The target is the Z-binding domain of rat double-stranded RNA-specific adenosine deaminase.

Target sequence: LSISQNPEQKVLNRLEELGEGKATTAYALARELRTPKKDINRILYSLERKGKLHRGVGKPPLWSLVP

Starting antibody Fv: VH: EVQLVESGGGLVQPGGSLRLSCAASGFTFSNYNMNWVRQAPGKGLEWVGEILNKGNSLTTHYAESVKGRFTISRDDSKNSLYLQMNSLKTEDTAVYYCARELPKIGGVYKDPQTGGPWGQGTTVTVSS VL: DIVMTQTPLSLSVTPGQPASISCKSSQSLSSGPDPVELNWVLQKPGQSPQRLIYEVSKRVSGVPDRFSGSGSGTDFTLKISRVEAEDVGVYYCMQEDPQITFGQGTKLEIK

In silico complex, binder last:
């Protein structure tokens, strides 16, 4: 992620762009944001702990915004 | 059967331009992220860039060596991938391959077919 | 960017004997619950590259079971249990997270 931008906000912005009822994977976010999945996953789980994201069932998980 | 056929290669002088095409068949092209990979004579494989599918906003990314000079685009209605190469340098001489990402559905990988997601390549020679 | 380093760069093997190729990444490819996107690609003489292994250890359909992949973290290995004449070519490890990066290639020849 860019030094000049909040990594968590970039992930939140991308999920907002997907729209209502949409979920995505760490794989898709990693490709779009040019960030390894390990770093994307660190961000996703942090946002889940903050109550901002829902982690779906499955392997790998699908991630969406908490309504 | 998955097929990728590159075309448009040729001989060009340094500073020139060339546009490569990749015709896809045997799969739903619009669902897949696509890549360009090249191989200079006698050298290994080198990633050139990618274009993501429409669901990921058709985002493009490039290797640093080509950024600002090469542009990747796609036309899903024609099942076609393109590479516009400008300001060509002798070090751009290579065979250029288009490549499809591995199939994934809902976080579950589907077994790739043998023969792979690579085309036959098209040769670009940049020489005075 | 992730750098992939292969060893050896050249390998000469008697038919029927095993072969082993190592690939090391400049940083861990571990991805939490997500699959590790480490692949092995073969380019036979005069041919386009073809994928042999994906997700570290899974064989592409049609690839003989004498090919196996293993590893985790930064260290990955491709093994051929019994090399055959048709196995000659250049083998690349290739990671795809977030974008494609190749190792330098390992040329396999028959002795």
């Amino acid at each position: 992620l860019s030094i000049s931008q909040n990594p968590e906000q970039k992930v939140l912005n991308r999920l907002e762009e997907l729209g209502e009822g949409k979920a995505t994977t760490a794989y898709a976010l990693a490709r779009e944001l040019r960030t390894p999945k390990k770093d994307i996953n660190r961000i996703l789980y942090s946002l889940e702990r903050k109550g901002k994201l829902h982690r779906g069932v499955g392997k790998p998980p699908l991630w969406s915004l908490v309504p | 059967e998955v097929q990728l056929v590159e075309s448009g290669g040729g001989l060009v002088q340094p500073g020139g331009s060339l546009r490569l095409s990749c015709a896809a068949s045997g799969f739903t092209f619009s669902n897949y992220n696509m890549n360009w990979v090249r191989q200079a004579p006698g050298k290994g494989l080198e990633w050139v860039g990618e274009i993501l599918n429409k669901g990921n906003s058709l985002t493009t990314h490039y290797a640093e060596s080509v950024k600002g000079r090469f542009t990747i685009s796609r036309d899903d209605s024609k099942n076609s991938l393109y590479l516009q190469m400008n300001s060509l340098k002798t070090e751009d001489t290579a065979v250029y391959y288009c490549a499809r990402e591995l199939p994934k559905i809902g976080g579950v990988y589907k077994d790739p077919q043998t023969g792979g997601p690579w085309g036959q390549g098209t040769t670009v020679t940049v020489s005075s | 960017d992730i750098v992939m380093t292969q060893t050896p760069l050249s390998l000469s093997v008697t038919p029927g004997q095993p072969a082993s190729i190592s690939c090391k990444s400049s940083q861990s490819l571990s991805s939490g619950p997500d699959p590790v996107e480490l692949n092995w690609v073969l380019q036979k003489p005069g041919q386009s590259p073809q994928r042999l292994i994906y997700e570290v250890s899974k064989r592409v359909s049609g690839v003989p079971d004498r090919f196996s992949g293993s590893g985790s973290g930064t260290d990955f290995t491709l093994k051929i249990s019994r090399v055959e004449a048709e196995d000659v070519g250049v083998y690349y490890c290739m990671q795809e997270d977030p974008q494609i990066t190749f190792g330098q290639g390992t040329k396999l020849e028959i002795k």

All the structures here, and every gain, loss or lack of change in binding, are computed estimates rather than measurements.

The first trial is L:P98S (H: and L: mark the heavy and light chains, target residues have no prefix, and each chain is numbered sequentially). L:Pro98, in CDR-L3, rests against the target loop of Arg34, Thr35 and Pro36 and makes a backbone hydrogen bond to Arg31. Predicted affinity decreases, so the starting design stays. The variant cannot be placed confidently on the target, but the starting interface may rely on the proline's rigidity and nonpolar surface.

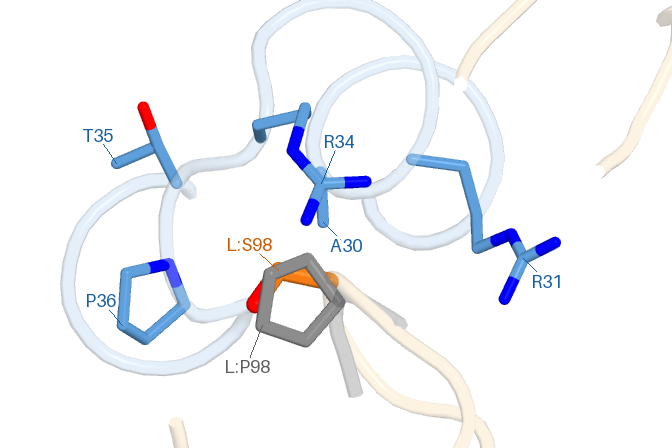
L:P98S beside Arg31, Arg34, Thr35 and Pro36, with the old side chain gray, the new one orange and target residues blue. Each close-up shows one of several predicted models, with close polar atoms joined by dashes; some don't hold up in repeat predictions, and the text doesn't count them.

Next comes H:G107V, at a CDR-H3 glycine that only grazes Pro60. This ranks worse. The valine just reaches Thr25, and while H:Asn56 and H:Thr59 gain hydrogen bonds to Arg14 and Glu32, the light chain loses hydrogen bonds to Lys38 and Asn41 and its packing on Pro61. A branched side chain may reshape the loop enough to make this poor trade between the chains.

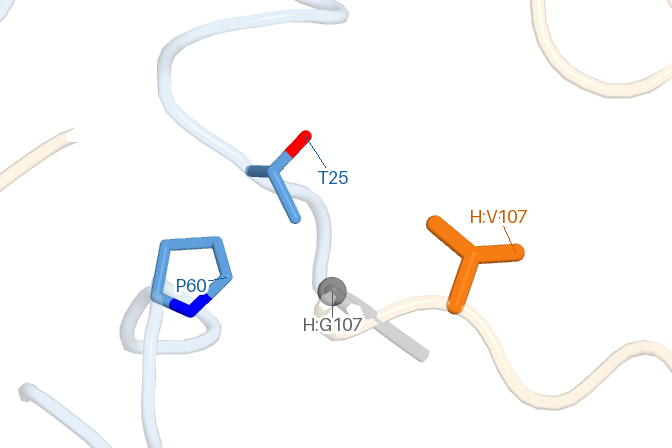
H:G107V with Thr25 and Pro60.

H:N56K + L:P33D introduces two charges. H:Asn56 in CDR-H2 lightly touches Arg14, Ala28 and Glu32, while L:Pro33 in CDR-L1 lies against Tyr45 and Pro61. Predicted binding is reduced, and no reliable pose emerges. Aspartate could be a poor partner for those two rings, or lysine could be repelled by Arg14; the trial does not separate the effects.

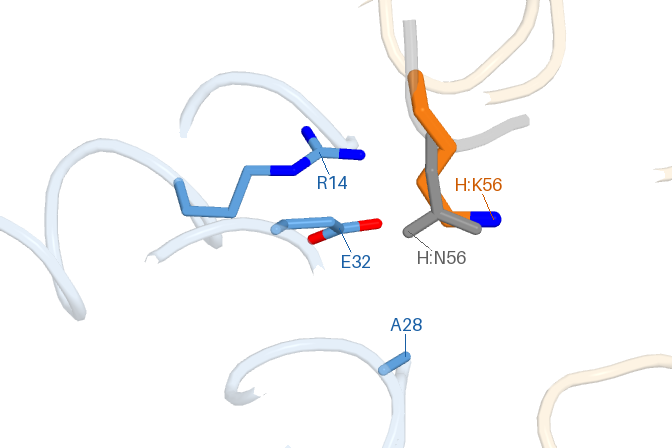
H:N56K with Arg14, Ala28 and Glu32.

In L:D34Y + L:P98Q, the CDR-L1 aspartate that contacts Lys37 and hydrogen-bonds to Asn41 is replaced along with the proline facing the Arg34 loop. Predicted affinity decreases sharply. There is no trustworthy pose to inspect, though losing a negative charge beside Lys37 and crowding the Arg34 loop are both possible causes.

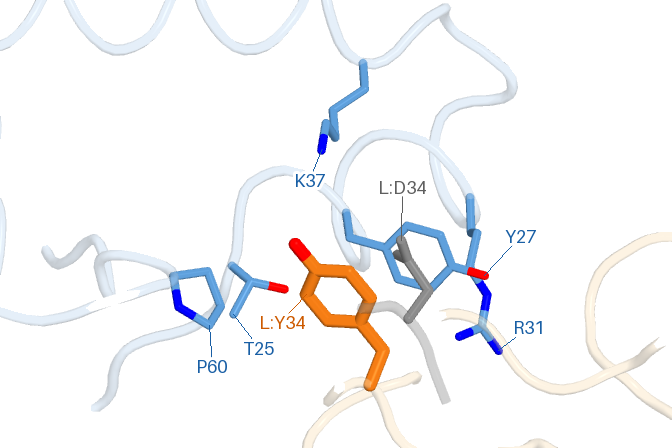
L:D34Y with Thr25, Tyr27, Arg31, Lys37 and Pro60, the old binder superposed on the new pose.

L:D34H changes that same partner of Lys37 and Asn41 on its own. The design ranks far worse, and its placement is uncertain. This lysine-bearing target helix probably prefers a small, acidic hydrogen-bond acceptor to a largely neutral ring, which would also fit the result with tyrosine.

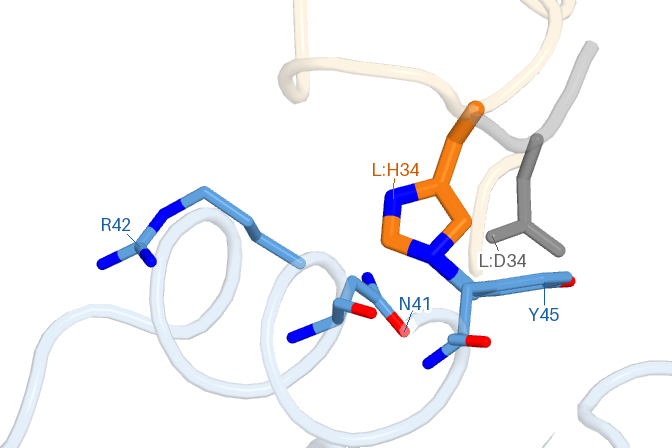
L:D34H with Asn41, Arg42 and Tyr45, the old binder superposed on the new pose.

H:N56R + H:K104N alters the asparagine near Arg14 and Glu32 together with a CDR-H3 lysine that lies along Tyr27 and hydrogen-bonds to it. The modelled interaction gets weaker. In a shifted pose, the arginine forms a salt bridge with Glu32, a hydrogen bond to Thr24 and a backbone hydrogen bond to Arg14, though it also approaches Arg14's positive charge. H:Asn104 has no stable contact, and H:Glu101 loses its hydrogen bond to Tyr27. The repulsion and the losses at Tyr27 may outweigh the new bonds.

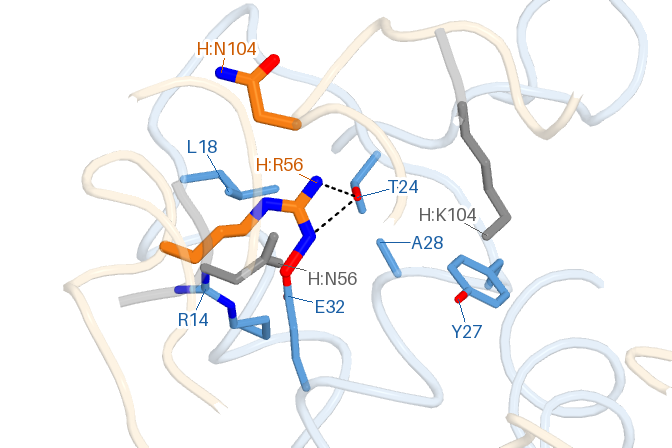
H:N56R + H:K104N with Arg14, Thr24, Tyr27 and Glu32.

H:N56D puts the opposite charge at the asparagine's loose contact with Arg14, Ala28 and Glu32. Predicted binding is essentially unchanged, and the mutation is not kept. The aspartate only brushes Ala28 and Glu32, so it probably engages too little for its charge to matter.

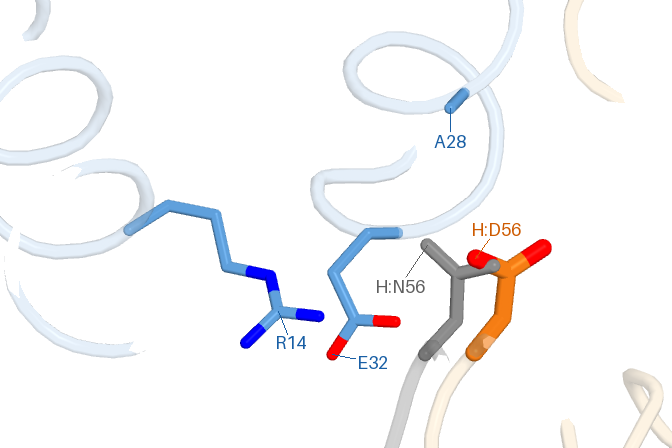
H:N56D with Arg14, Ala28 and Glu32.

L:P98Y places an aromatic ring where the proline meets Arg34, Thr35 and Pro36. The modelled interface deteriorates badly, leaving no dependable pose. The likely difficulty is fitting so large a side chain against a loop that is already in close contact.

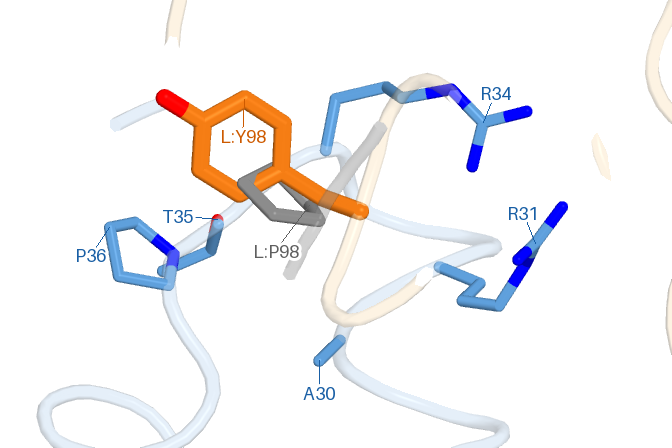
L:P98Y with Arg31, Arg34, Thr35 and Pro36.

The next trial is L:S31Y + L:E96D. L:Ser31 in CDR-L1 sits against Lys37 with a backbone hydrogen bond to Asn41, and L:Glu96 in CDR-L3 has one to Arg31. Predicted binding is greatly reduced, and the new contacts cannot be assigned. Backbone bonds depend on precise loop placement, which either the bulky tyrosine or the shorter acid might disturb.

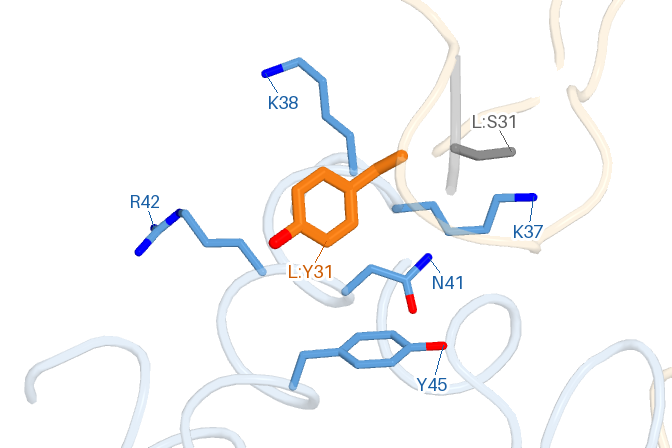
L:S31Y with Lys37, Lys38, Asn41, Arg42 and Tyr45.

H:K104Y exchanges the lysine that touches and hydrogen-bonds to Tyr27 for a tyrosine. It ranks about the same, so the starting sequence remains the best design so far. The ring lies against Thr25, Tyr27 and Pro60, but the hydrogen bond is gone, as are light-chain contacts with Pro61 and Arg31. Broader packing seems roughly to repay those losses.

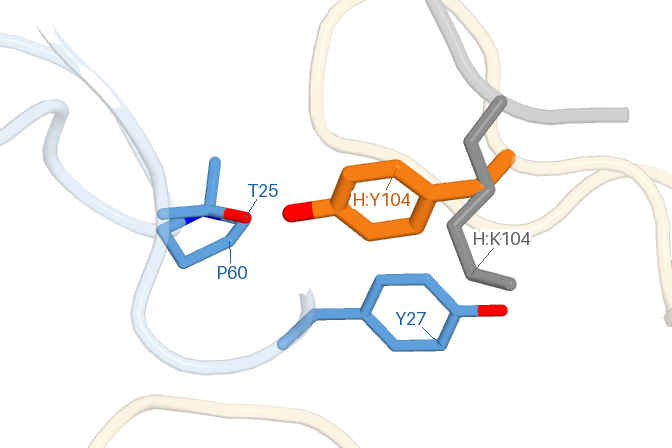
H:K104Y with Thr25, Tyr27 and Pro60.

H:E101M replaces the other CDR-H3 residue that hydrogen-bonds to Tyr27. Predicted affinity decreases. The pose is too uncertain to read, but methionine, although similar in length, is a poor hydrogen-bond acceptor, which suggests that the carboxylate is what counts here.

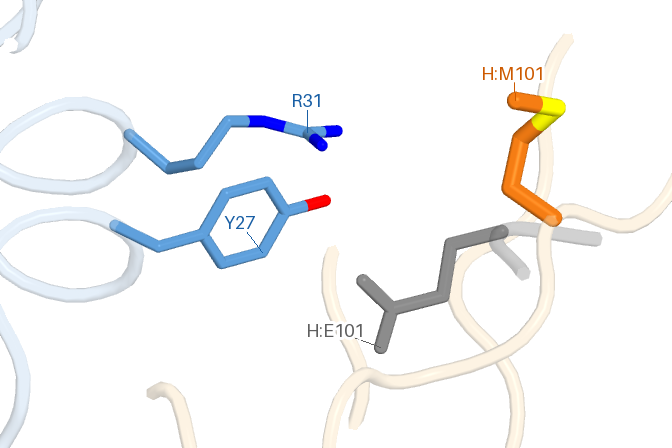
H:E101M with Tyr27 and Arg31.

H:K104Y + L:S31E combines the tyrosine substitution next to Tyr27 with a change to the serine that contacts Lys37 and Asn41. The modelled interaction gets much weaker, with no convincing pose. Since H:K104Y alone is neutral, suspicion falls on L:S31E, though the two could interact. Nearby lysines might seem to invite an acid, but both trials at this serine are consistent with there being little room.

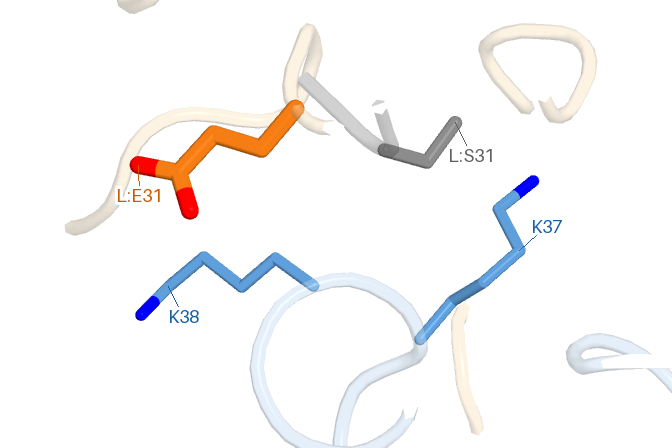
L:S31E with Lys37 and Lys38.

L:P98E puts an acid in place of the proline that lies against Arg34, Thr35 and Pro36 and bonds through its backbone to Arg31. The result is a large decrease in predicted affinity, with the pose unresolved. As with glutamine and tyrosine, the side chain may simply be too long, whatever attraction the two arginines offer.

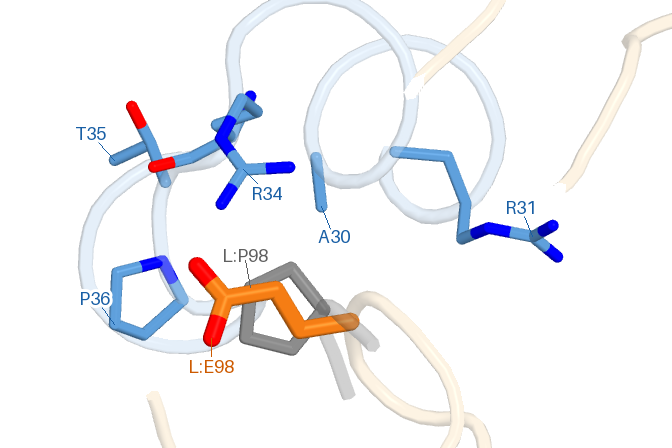
L:P98E with Arg31, Arg34, Thr35 and Pro36.

H:N33W enlarges a CDR-H1 asparagine that scarcely reaches Tyr27 and Arg31. Predicted affinity increases, and this becomes the best design so far. The tryptophan covers Tyr27, Ala28 and Arg31, while H:Asn56 gains a hydrogen bond to Glu32 and H:His61 gains one to the Arg31 backbone. Some light-chain contacts go, including the salt bridge from L:Glu37 to Arg31. The indole probably fills unused space over this helix, where a ring, a methyl group and an arginine's aliphatic stem offer a suitable surface.

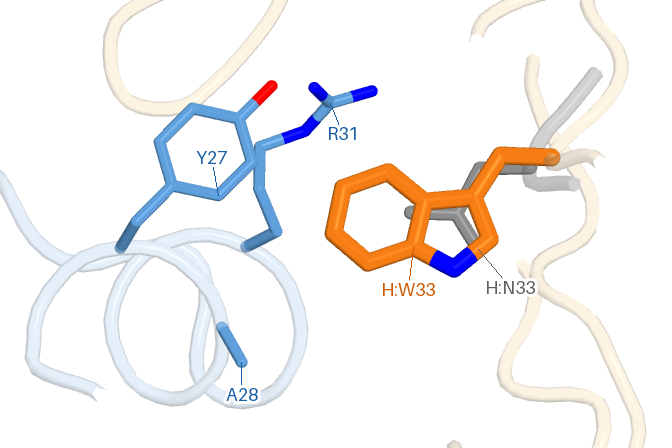
H:N33W with Tyr27, Ala28 and Arg31.

H:W33V + L:S30Q changes that tryptophan over Tyr27, Ala28 and Arg31, along with a CDR-L1 serine in marginal contact with Lys38. The pair ranks far worse, so the tryptophan stays. Valine only skims Arg31, and H:Asn56 lets go of Glu32, although H:Ser57 and H:Thr59 now hydrogen-bond to it. The glutamine touches Lys38 as lightly as the serine did. Lost aromatic packing is the likelier cause, but neither mutation is tested alone.

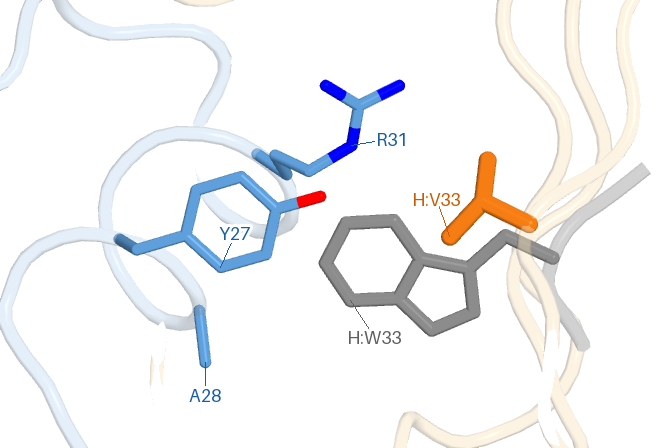
H:W33V with Tyr27, Ala28 and Arg31.

L:E96N shortens and neutralizes a CDR-L3 glutamate that, in the best design so far, makes only glancing contact with Tyr27 and Arg31. Predicted binding is slightly improved, and the mutation is carried forward. The asparagine hydrogen-bonds to Tyr27, which may explain the small gain. Its amide can donate a hydrogen bond, unlike the similarly sized aspartate tried earlier, though that trial also changed L:Ser31.

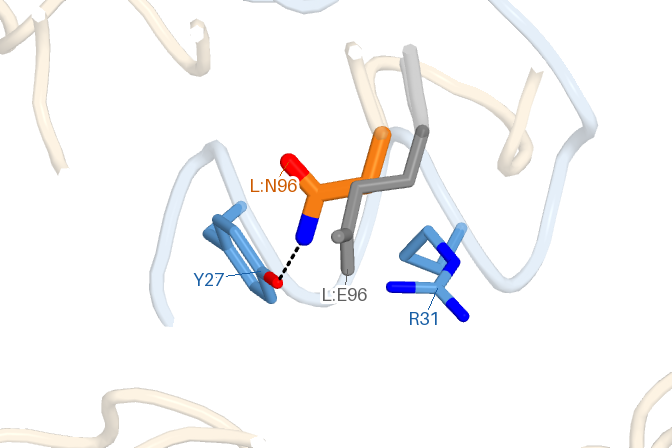
L:E96N with Tyr27 and Arg31.

H:N56S + L:P98S introduces two serines, one for the asparagine now touching and hydrogen-bonding to Glu32, the other for the proline against Arg31 and the Arg34 loop. The modelled interface improves, and both are kept. H:Ser56 preserves the contacts with Glu32, and L:Ser98 still fits against Arg34, Thr35 and Pro36, though without the backbone bond to Arg31. Elsewhere, L:Asp1 gains a salt bridge with Arg34 and H:Lys104 a backbone hydrogen bond to Thr25, while CDR-L1 loses some contact with Lys37, Lys38 and Tyr45. L:P98S alone ranked worse in the starting design, so either H:N56S outweighs its cost or the accumulated mutations make the proline dispensable; the contacts do not settle which.

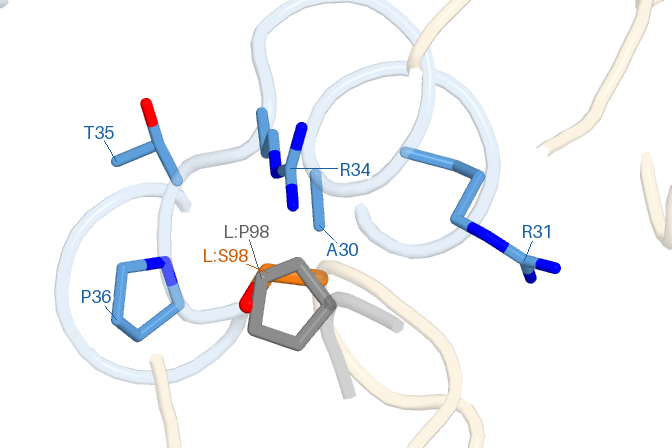
L:P98S with Arg31, Arg34, Thr35 and Pro36.

The best design overall carries H:N33W + H:N56S + L:E96N + L:P98S. It ranks far better than the start, and its interface is predicted with moderate confidence.

Final antibody Fv: VH: EVQLVESGGGLVQPGGSLRLSCAASGFTFSNYWMNWVRQAPGKGLEWVGEILNKGSSLTTHYAESVKGRFTISRDDSKNSLYLQMNSLKTEDTAVYYCARELPKIGGVYKDPQTGGPWGQGTTVTVSS VL: DIVMTQTPLSLSVTPGQPASISCKSSQSLSSGPDPVELNWVLQKPGQSPQRLIYEVSKRVSGVPDRFSGSGSGTDFTLKISRVEAEDVGVYYCMQNDSQITFGQGTKLEIK

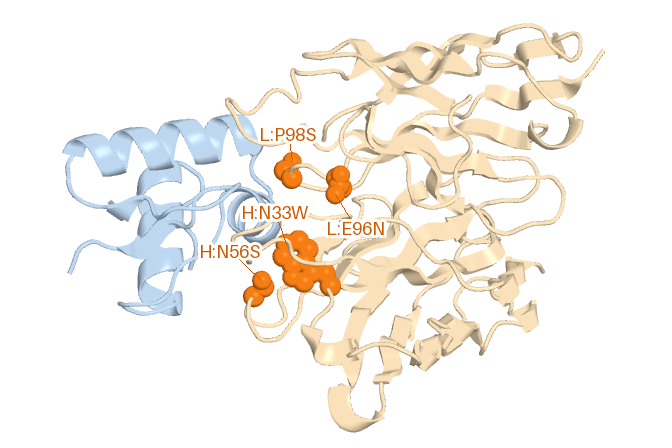
The whole final complex, with the target pale blue, the binder pale orange and the side chains that differ from the start as orange spheres.

The predictions favor a binder that covers the target helix bearing Tyr27, Ala28 and Arg31 with a large aromatic residue, H:Trp33, and surrounds it with polar partners. H:Glu101 and L:Asn96 hydrogen-bond to Tyr27, and H:Glu50 and H:Glu101 pair with Arg31. The position of H:Lys104 seems to need enough reach to lie along Tyr27, which tyrosine also provides. Around this center, compact residues fare best: a small polar one such as H:Ser56 beside Glu32, and L:Pro98 or, in the final setting, L:Ser98 against the Arg34 loop. The helix bearing Lys37 and Asn41 is met by the small L:Ser31 and the acids L:Asp34 and L:Glu37.

The same predictions argue against long or bulky replacements for L:Ser31 and L:Ser98, rings in place of L:Asp34, a nonpolar substitute for H:Glu101 and a branched one for H:Gly107. Shrinking H:Trp33 or putting a long basic residue in place of H:Ser56 also looks unfavorable, though those changes appear only in paired mutations. Although the site is rich in arginine and lysine, no trial that adds an acid improves predicted binding, so fit seems to matter more here than extra negative charge.